# A nanobody against a Nocardia helix-turn-helix regulator

## The starting interface

Let's begin with a nanobody and its target, a helix-turn-helix transcriptional regulator from Nocardia.

Target sequence: MTTQHLVSRGFVDAAPVRKRIREFLDAKYSLYQLHKLTGVNTTTLGRIVNGNTSFADPDIAAIITSTTVADADAVYKPAIDPALLERIVDGEPCTPPLAKDKPAYARTLHGTYGWGSGRIADALSMSGTAVNKAISEAVA

Starting nanobody: QVQLQESGGGLVQAGGSLRLSCAASGSISDDDTMGWYRQAPGKQREFVAISTELRSKAAGSVKGRFTISRDNAKNTVYLQMNSLEPEDTAVYYCNVGDIDDGYWGQGTQVTVSA

Predicted structure:
């Protein structure tokens, strides 16, 4: 609490907050990734998840408990929009994929549609090196 | 040290719109979290909207009505408030940095009349 906020703040039960942070860790996201997603200091996240604290700041609690693993997936995991993929495959004008998603598009264009790396590079606005790296990587 | 100055509050009729601004006196990093919070009389401060490096998020009560944005070149964060309701009446505070140890503004009053 800063001195600018003279009203006493009620703290809330930390258990739901700890549970949500644990869900992110179980999904293999780091506290740093959660910090970047939520704006909550990693030291604070660590105290909640690892400590015996009974209470949390109500603003922190609201932000964390309303944030899901799906929100993290949307930001951190590459994704393919099927409609955009179809436009690319059909040669229709389209907005290029987000940079984070381009490797997934490259692997799909290569593996499913049989495209060569030069064609993929042109369609996705990637370097040939980046395409070759993307299509050579194993995907679990 | 960053010092924050909110502006753009005032009296507005229900259904109206306001745009709040928060000017920072120092540089804001692209990866700083920015946010808007509000406190109505006799209530705890509550989260309204945040903008992190990766995404924006609004509280459920204002989702679809309020939009946070930022202009890092002007060191300014904005809150566009549409379809205002009397329940939105509060002092609105901006925050830059981490919620629990960042910089806070002095607040700007928003009053929504029926």
């Amino acid at each position: 609490m800063t001195t600018q906020h003279l009203v006493s703040r009620g703290f809330v039960d930390a258990a739901p907050v700890r549970k949500r942070i644990r869900e992110f860790l179980d999904a293999k996201y780091s506290l740093y990734q959660l910090h970047k997603l939520t704006g909550v200091n990693t030291t604070t996240l660590g105290r909640i998840v690892n400590g015996n604290t009974s209470f949390a700041d109500p603003d922190i609690a609201a932000i964390i408990t309303s944030t899901t693993v799906a929100d993290a997936d949307a930001v951190y995991k590459p994704a393919i929009d099927p409609a955009l993929l179809e436009r690319i495959v059909d040669g229709e004008p389209c907005t290029p994929p987000l940079a984070k998603d381009k490797p997934a598009y490259a692997r799909t264009l290569h593996g499913t549609y049989g495209w060569g790396s030069g064609r993929i590079a042109d369609a996705l606005s990637m370097s040939g090196t980046a395409v070759n790296k993307a299509i050579s990587e194993a995907v679990a | 040290q960053v010092q924050l100055q909110e502006s753009g509050g005032g009296l507005v009729q229900a259904g109206g719109s306001l745009r709040l601004s928060c000017a920072a006196s120092g540089s804001i990093s692209d990866d700083d979290t920015m946010g808007w919070y509000r406190q109505a009389p006799g209530k705890q401060r509550e989260f309204v909207a945040i903008s992190t490096e990766l995404r924006s998020k609004a509280a459920g009560s204002v989702k679809g009505r309020f939009t946070i944005s930022r202009d890092n070149a002007k060191n300014t964060v904005y809150l566009q408030m549409n379809s205002l309701e009397p329940e939105d009446t509060a002092v609105y505070y901006c925050n830059v940095g981490d919620i629990d140890d960042g910089y806070w503004g002095q607040g700007t009053q928003v009053t929504v009349s029926a």

The structures and binding effects we discuss are all model predictions, and experiments might disagree. Numbering is sequential along each chain, with no antibody scheme.

The binder's CDR2 lies along the target's helical Lys36, Leu37 and Thr38, and reaches Ile63, Ser66, Thr67, Val75 and Tyr76. From the framework, Arg45 forms a salt bridge with target Asp59, and Phe47 rests on target Ile63. CDR1 touches target Gly39, while CDR3 meets target Thr44, Ile60 and Ile63. Each step mutates the binder, working from the best design so far.

## CDR2 and the edge of CDR1

We start with Ile50→Val, in CDR2, where the isoleucine sits against target Thr38 and Ile63. Introduce it and what you get is a predicted decline in binding. The model cannot place the variant with confidence. Valine is one carbon shorter, so it may fail to fill the space between those residues. We keep isoleucine.

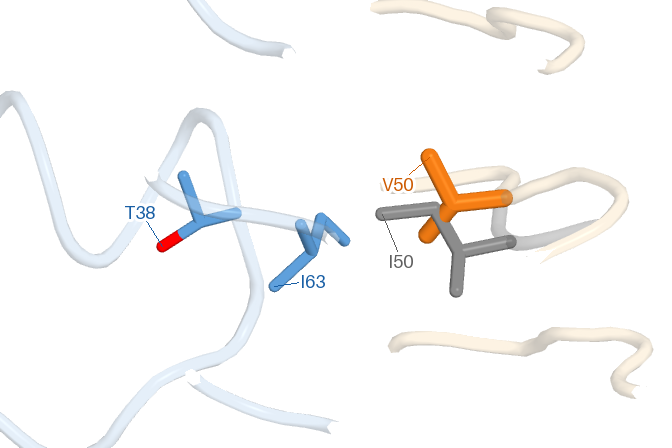
Ile50→Val beside target Thr38 and Ile63, with the old side chain gray, the new one orange and target residues blue. These views use one predicted model apiece and draw its polar contacts as dashes; the text follows the consensus of the predictions, so the two can differ.

Next is Asp31→Glu, at a CDR1 residue that grazes target Lys36. If this mutation is made, the binder is expected to bind about equally well. Despite its longer reach, glutamate also only grazes the lysine, so aspartate stays.

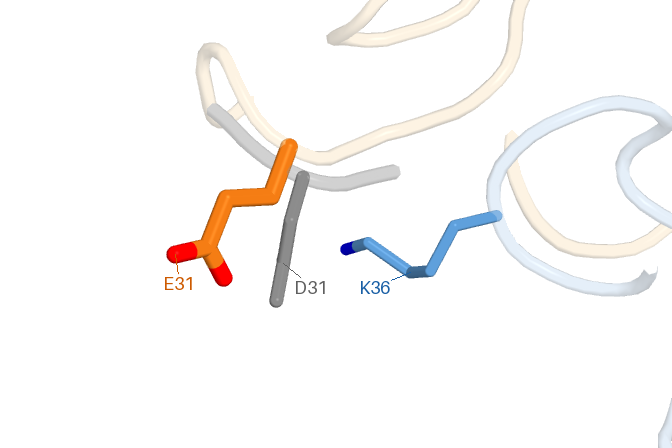
Asp31→Glu near target Lys36.

Back in CDR2, take Arg55→Ile. The arginine lies against target Leu37 and hydrogen-bonds to its backbone and to Thr67. As for this mutation, the binder ends up binding better in the model, and we carry it forward.

Isoleucine gives up those hydrogen bonds but stays against Leu37, and the pose shifts. Binder Lys57 now hydrogen-bonds to target Thr67, while binder Asp100 leaves target Thr44 and Ile60 and approaches the like-charged Asp57. A compact hydrophobic side chain probably suits the surface around Leu37, though the shift itself may contribute.

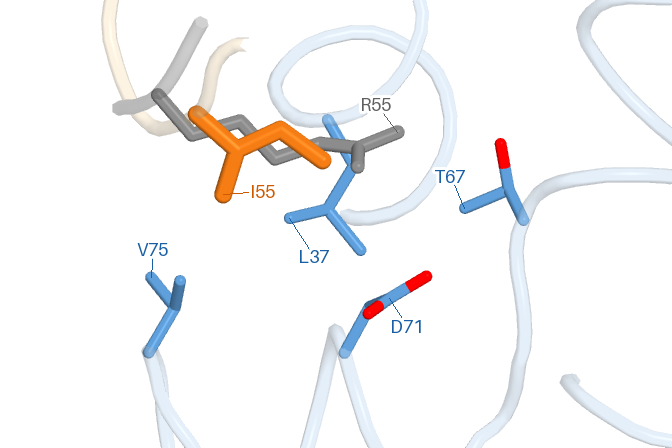
Arg55→Ile among target Leu37, Thr67, Asp71 and Val75.

Nearby is Lys57→Ile. This CDR2 lysine now hydrogen-bonds to target Thr67 and the backbone of Ser66, and forms a salt bridge with Asp71. In our computational screen, the mutation is predicted to strengthen binding, so it joins Ile55 in the best design so far.

The new isoleucine nestles against target Thr38, Ser66 and Thr67. Binder Ile55 gains contact with target Val75, while binder Thr33 loosens from target Gly39. Why would giving up polar bonds help? Likely because water competes for them, whereas burying nonpolar surface pays off.

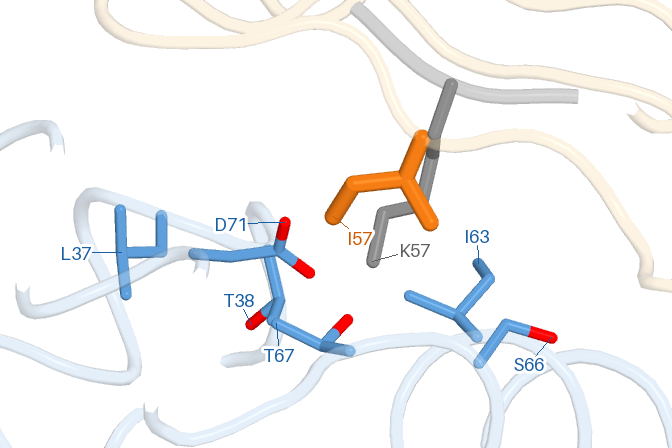
Lys57→Ile among target Leu37, Thr38, Ile63, Ser66, Thr67 and Asp71.

## Across the three loops

In CDR1 we try Ile28→Val, at a residue with no lasting target contact. Incorporating it is not expected to alter affinity appreciably. Valine stays clear of the target too, and we leave the mutation behind.

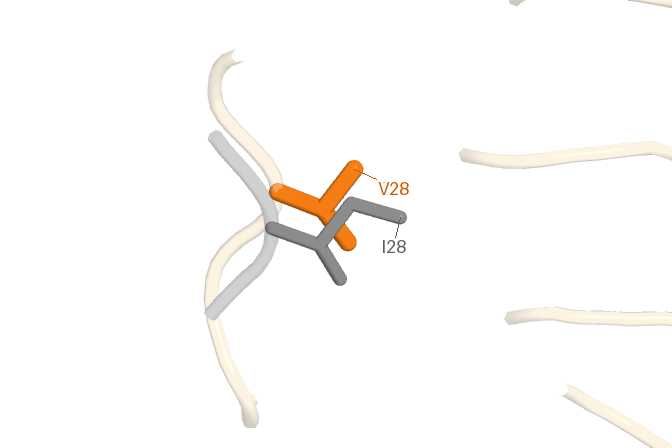
Ile28→Val, with no target residue close enough to draw.

Now Ile99→Asp, in CDR3, where the isoleucine currently leans on target Asp59. We try it, and binding drops sharply, per the model. No reliable pose emerges. The mutation removes hydrophobic bulk and would put a negative charge beside the target's own, a likely source of repulsion. Isoleucine stays.

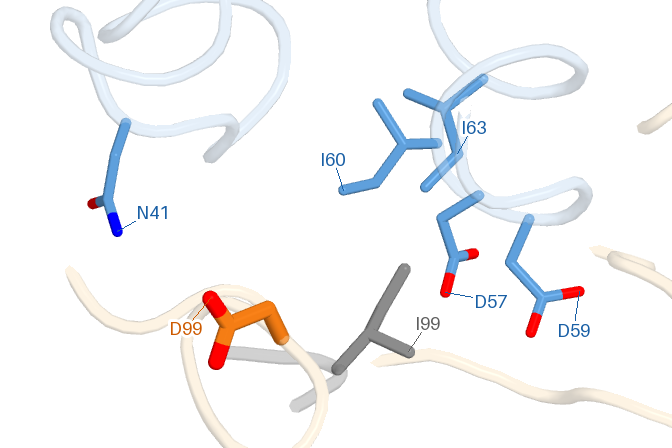
Ile99→Asp laid onto the earlier design's pose, with target Asn41, Asp57, Asp59, Ile60 and Ile63.

Then comes Ala59→Tyr, at a binder CDR2 residue that just brushes target Ser66. Introduce it and you get a steep decline in predicted binding. The complex is too uncertain to read contacts from, but there may be no room for an aromatic ring here. We retain alanine.

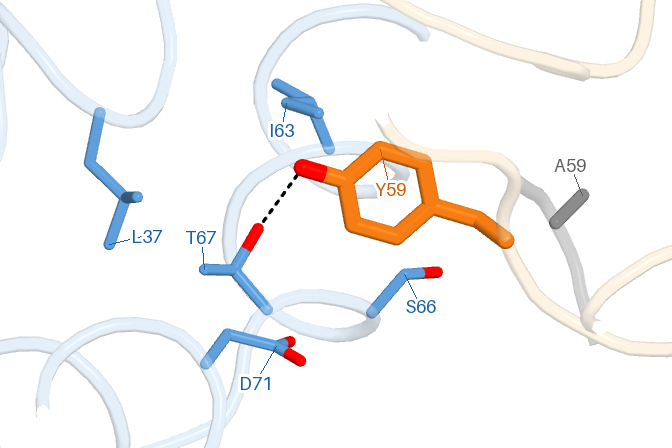
Ala59→Tyr near target Leu37, Ile63, Ser66, Thr67 and Asp71.

Consider Gly97→Arg, at a CDR3 position that does not consistently touch the target. If it is made, the binder should bind about equally well, the model says. Even the long arginine finds no regular partner, and glycine remains.

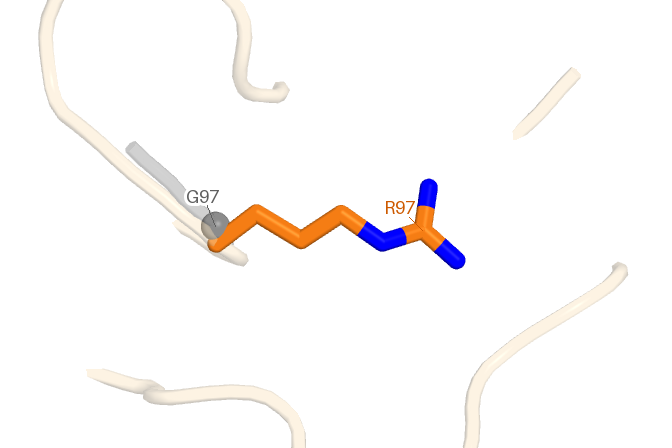
Gly97→Arg, with no target residue within drawing range.

We return to Asp31→Glu, now with Ile55 and Ile57 in place and the aspartate still skimming target Lys36. The binder ends up, by prediction, binding about as well as before. Glutamate's contact is again marginal, and we do not adopt it.

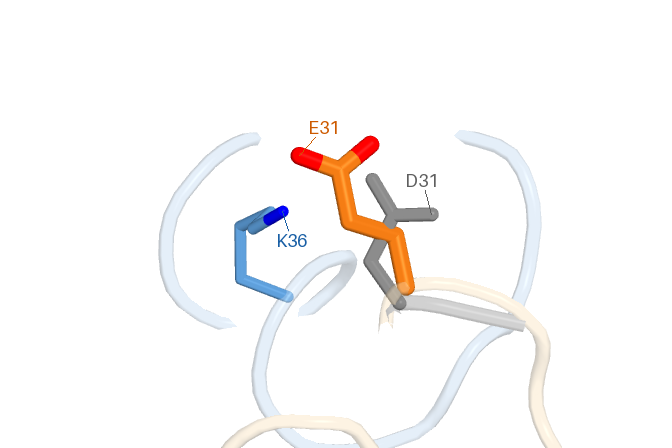
Asp31→Glu alongside target Lys36.

Also in CDR1 is Thr33→Val, where threonine now only brushes target Gly39. Our screen predicts essentially unchanged binding. Valine, similar in shape, touches just as lightly, suggesting the hydroxyl matters little. Elsewhere, binder Gln44 gains a hydrogen bond to the backbone of target Gly10, and binder Phe47 loses its backbone hydrogen bond to target Asp59. Threonine stays.

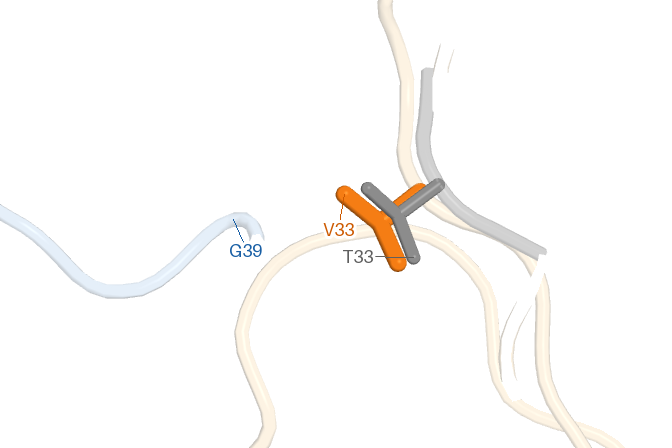
Thr33→Val next to target Gly39.

In CDR3, Asp98→Ser changes a residue at the fringe of target Gly39 and Asn41. Incorporating it leaves predicted affinity about the same. Serine loses those faint contacts, which seem dispensable, and the Phe47 backbone bond disappears here too. We keep aspartate.

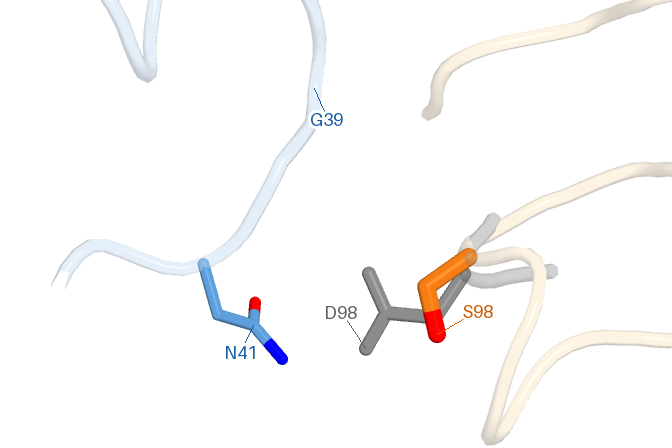
Asp98→Ser near target Gly39 and Asn41.

## The CDR2 flank and center

Ala58→Tyr replaces another alanine that lightly touches target Ser66. We try it, and binding holds roughly steady, per the model. Tyrosine's contact is equally faint, although binder Ile50 loses its packing against target Thr38. The ring may point toward solvent, which would explain the contrast with its neighbor at position 59. We stay with alanine.

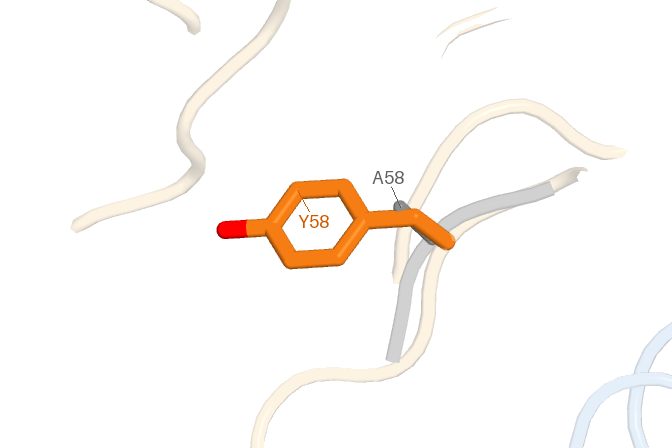
Ala58→Tyr, with no target residue near enough to show.

Now Thr52→Glu. This threonine fits against target Leu37 and Thr38 and hydrogen-bonds to the Leu37 backbone. Introduce the mutation and what you get is a large predicted loss of binding. The model finds no convincing arrangement. Glutamate is longer and charged, and cannot donate a hydrogen bond as the hydroxyl can, so it probably fits this close contact poorly. Threonine remains.

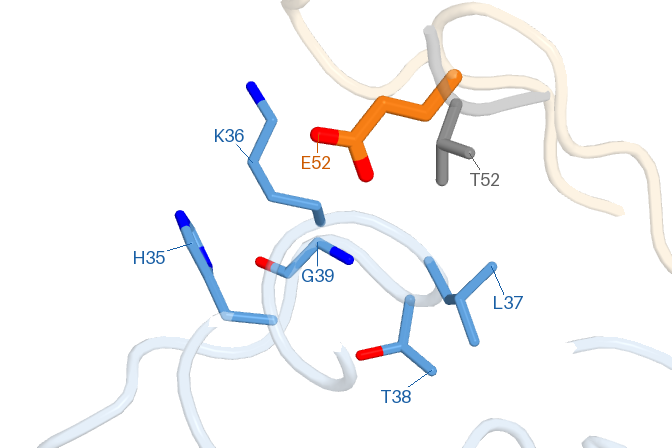
Thr52→Glu laid onto the earlier design's pose, with target His35, Lys36, Leu37, Thr38 and Gly39.

## CDR3 and the target's aspartates

Asp100→Asn changes a binder residue that sits near the like-charged target Asp57. If it is made, the binder is predicted to bind about equally well. Neutral asparagine only skims Asp57, and the Phe47 backbone bond is lost. Removing the charge brings no clear benefit, so we keep aspartate.

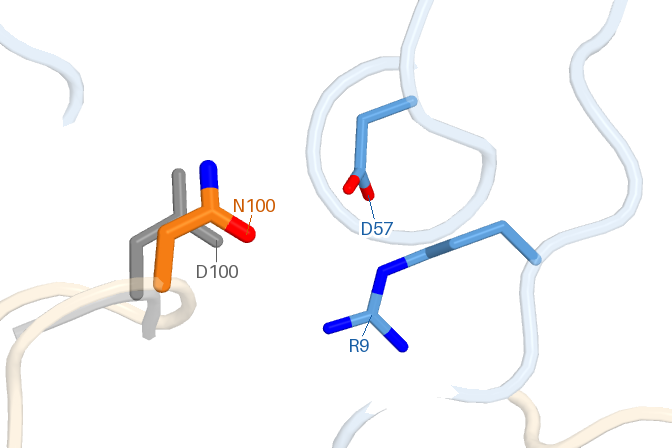
Asp100→Asn with target Arg9 and Asp57.

Asp100→Ile puts a hydrophobic residue in that same spot by target Asp57. The modelled binder ends up binding about as well as before. Isoleucine only grazes target Ile60, and we do not keep it. With both replacements making little difference, the charge repulsion here is probably weak.

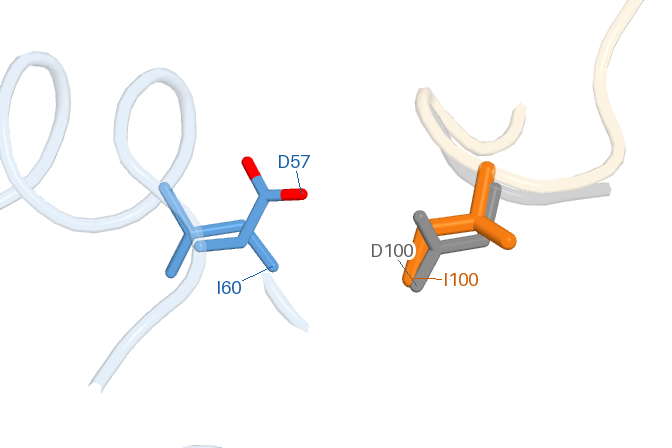
Asp100→Ile near target Asp57 and Ile60.

Next door, Ile99→Leu swaps the isoleucine resting on target Asp59 for its isomer. Our screen predicts little change in binding. Leucine keeps that contact and adds target Ile60, yet isoleucine stays. Set beside the aspartate result, this suggests hydrophobic character matters more than exact branching.

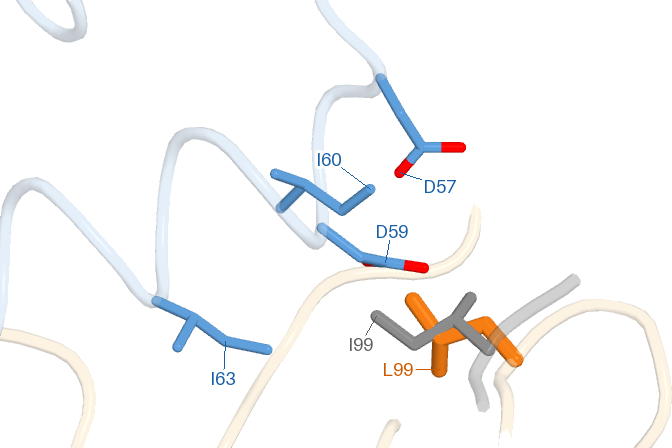
Ile99→Leu among target Asp57, Asp59, Ile60 and Ile63.

## What this target wants

The best design overall carries Arg55→Ile + Lys57→Ile. It is predicted to bind far better than the start, with moderate confidence in the interface.

Final nanobody: QVQLQESGGGLVQAGGSLRLSCAASGSISDDDTMGWYRQAPGKQREFVAISTELISIAAGSVKGRFTISRDNAKNTVYLQMNSLEPEDTAVYYCNVGDIDDGYWGQGTQVTVSA

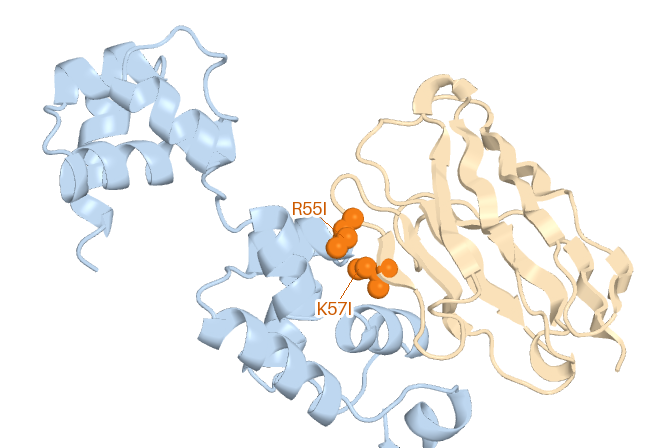
The final complex, with the target pale blue, the binder pale orange and the side chains that differ from the start as orange spheres.

The predictions favor a largely hydrophobic CDR2. Isoleucines at binder positions 55 and 57 cover target Leu37, Thr38, Ser66, Thr67, Asp71 and Val75, and are preferred to the original long, positive side chains. Position 50 favors isoleucine over valine, and position 52 its small, hydrogen-bonding threonine. In CDR3, position 99 takes isoleucine or leucine.

Other binder residues support the modelled interface, though no step tests them. Phe47 and Leu54 supply hydrophobic packing, Tyr37 rests on target Asp59, and Arg45 and Glu53 form salt bridges with target Asp59 and Lys36, respectively.

Binder positions 28, 31, 33, 58, 97, 98 and 100 tolerate the mutations tried, with no clear predicted gain. What the predictions tell us to avoid is shortening Ile50, putting a bulky ring at binder position 59, or placing an acidic side chain at position 52 or 99.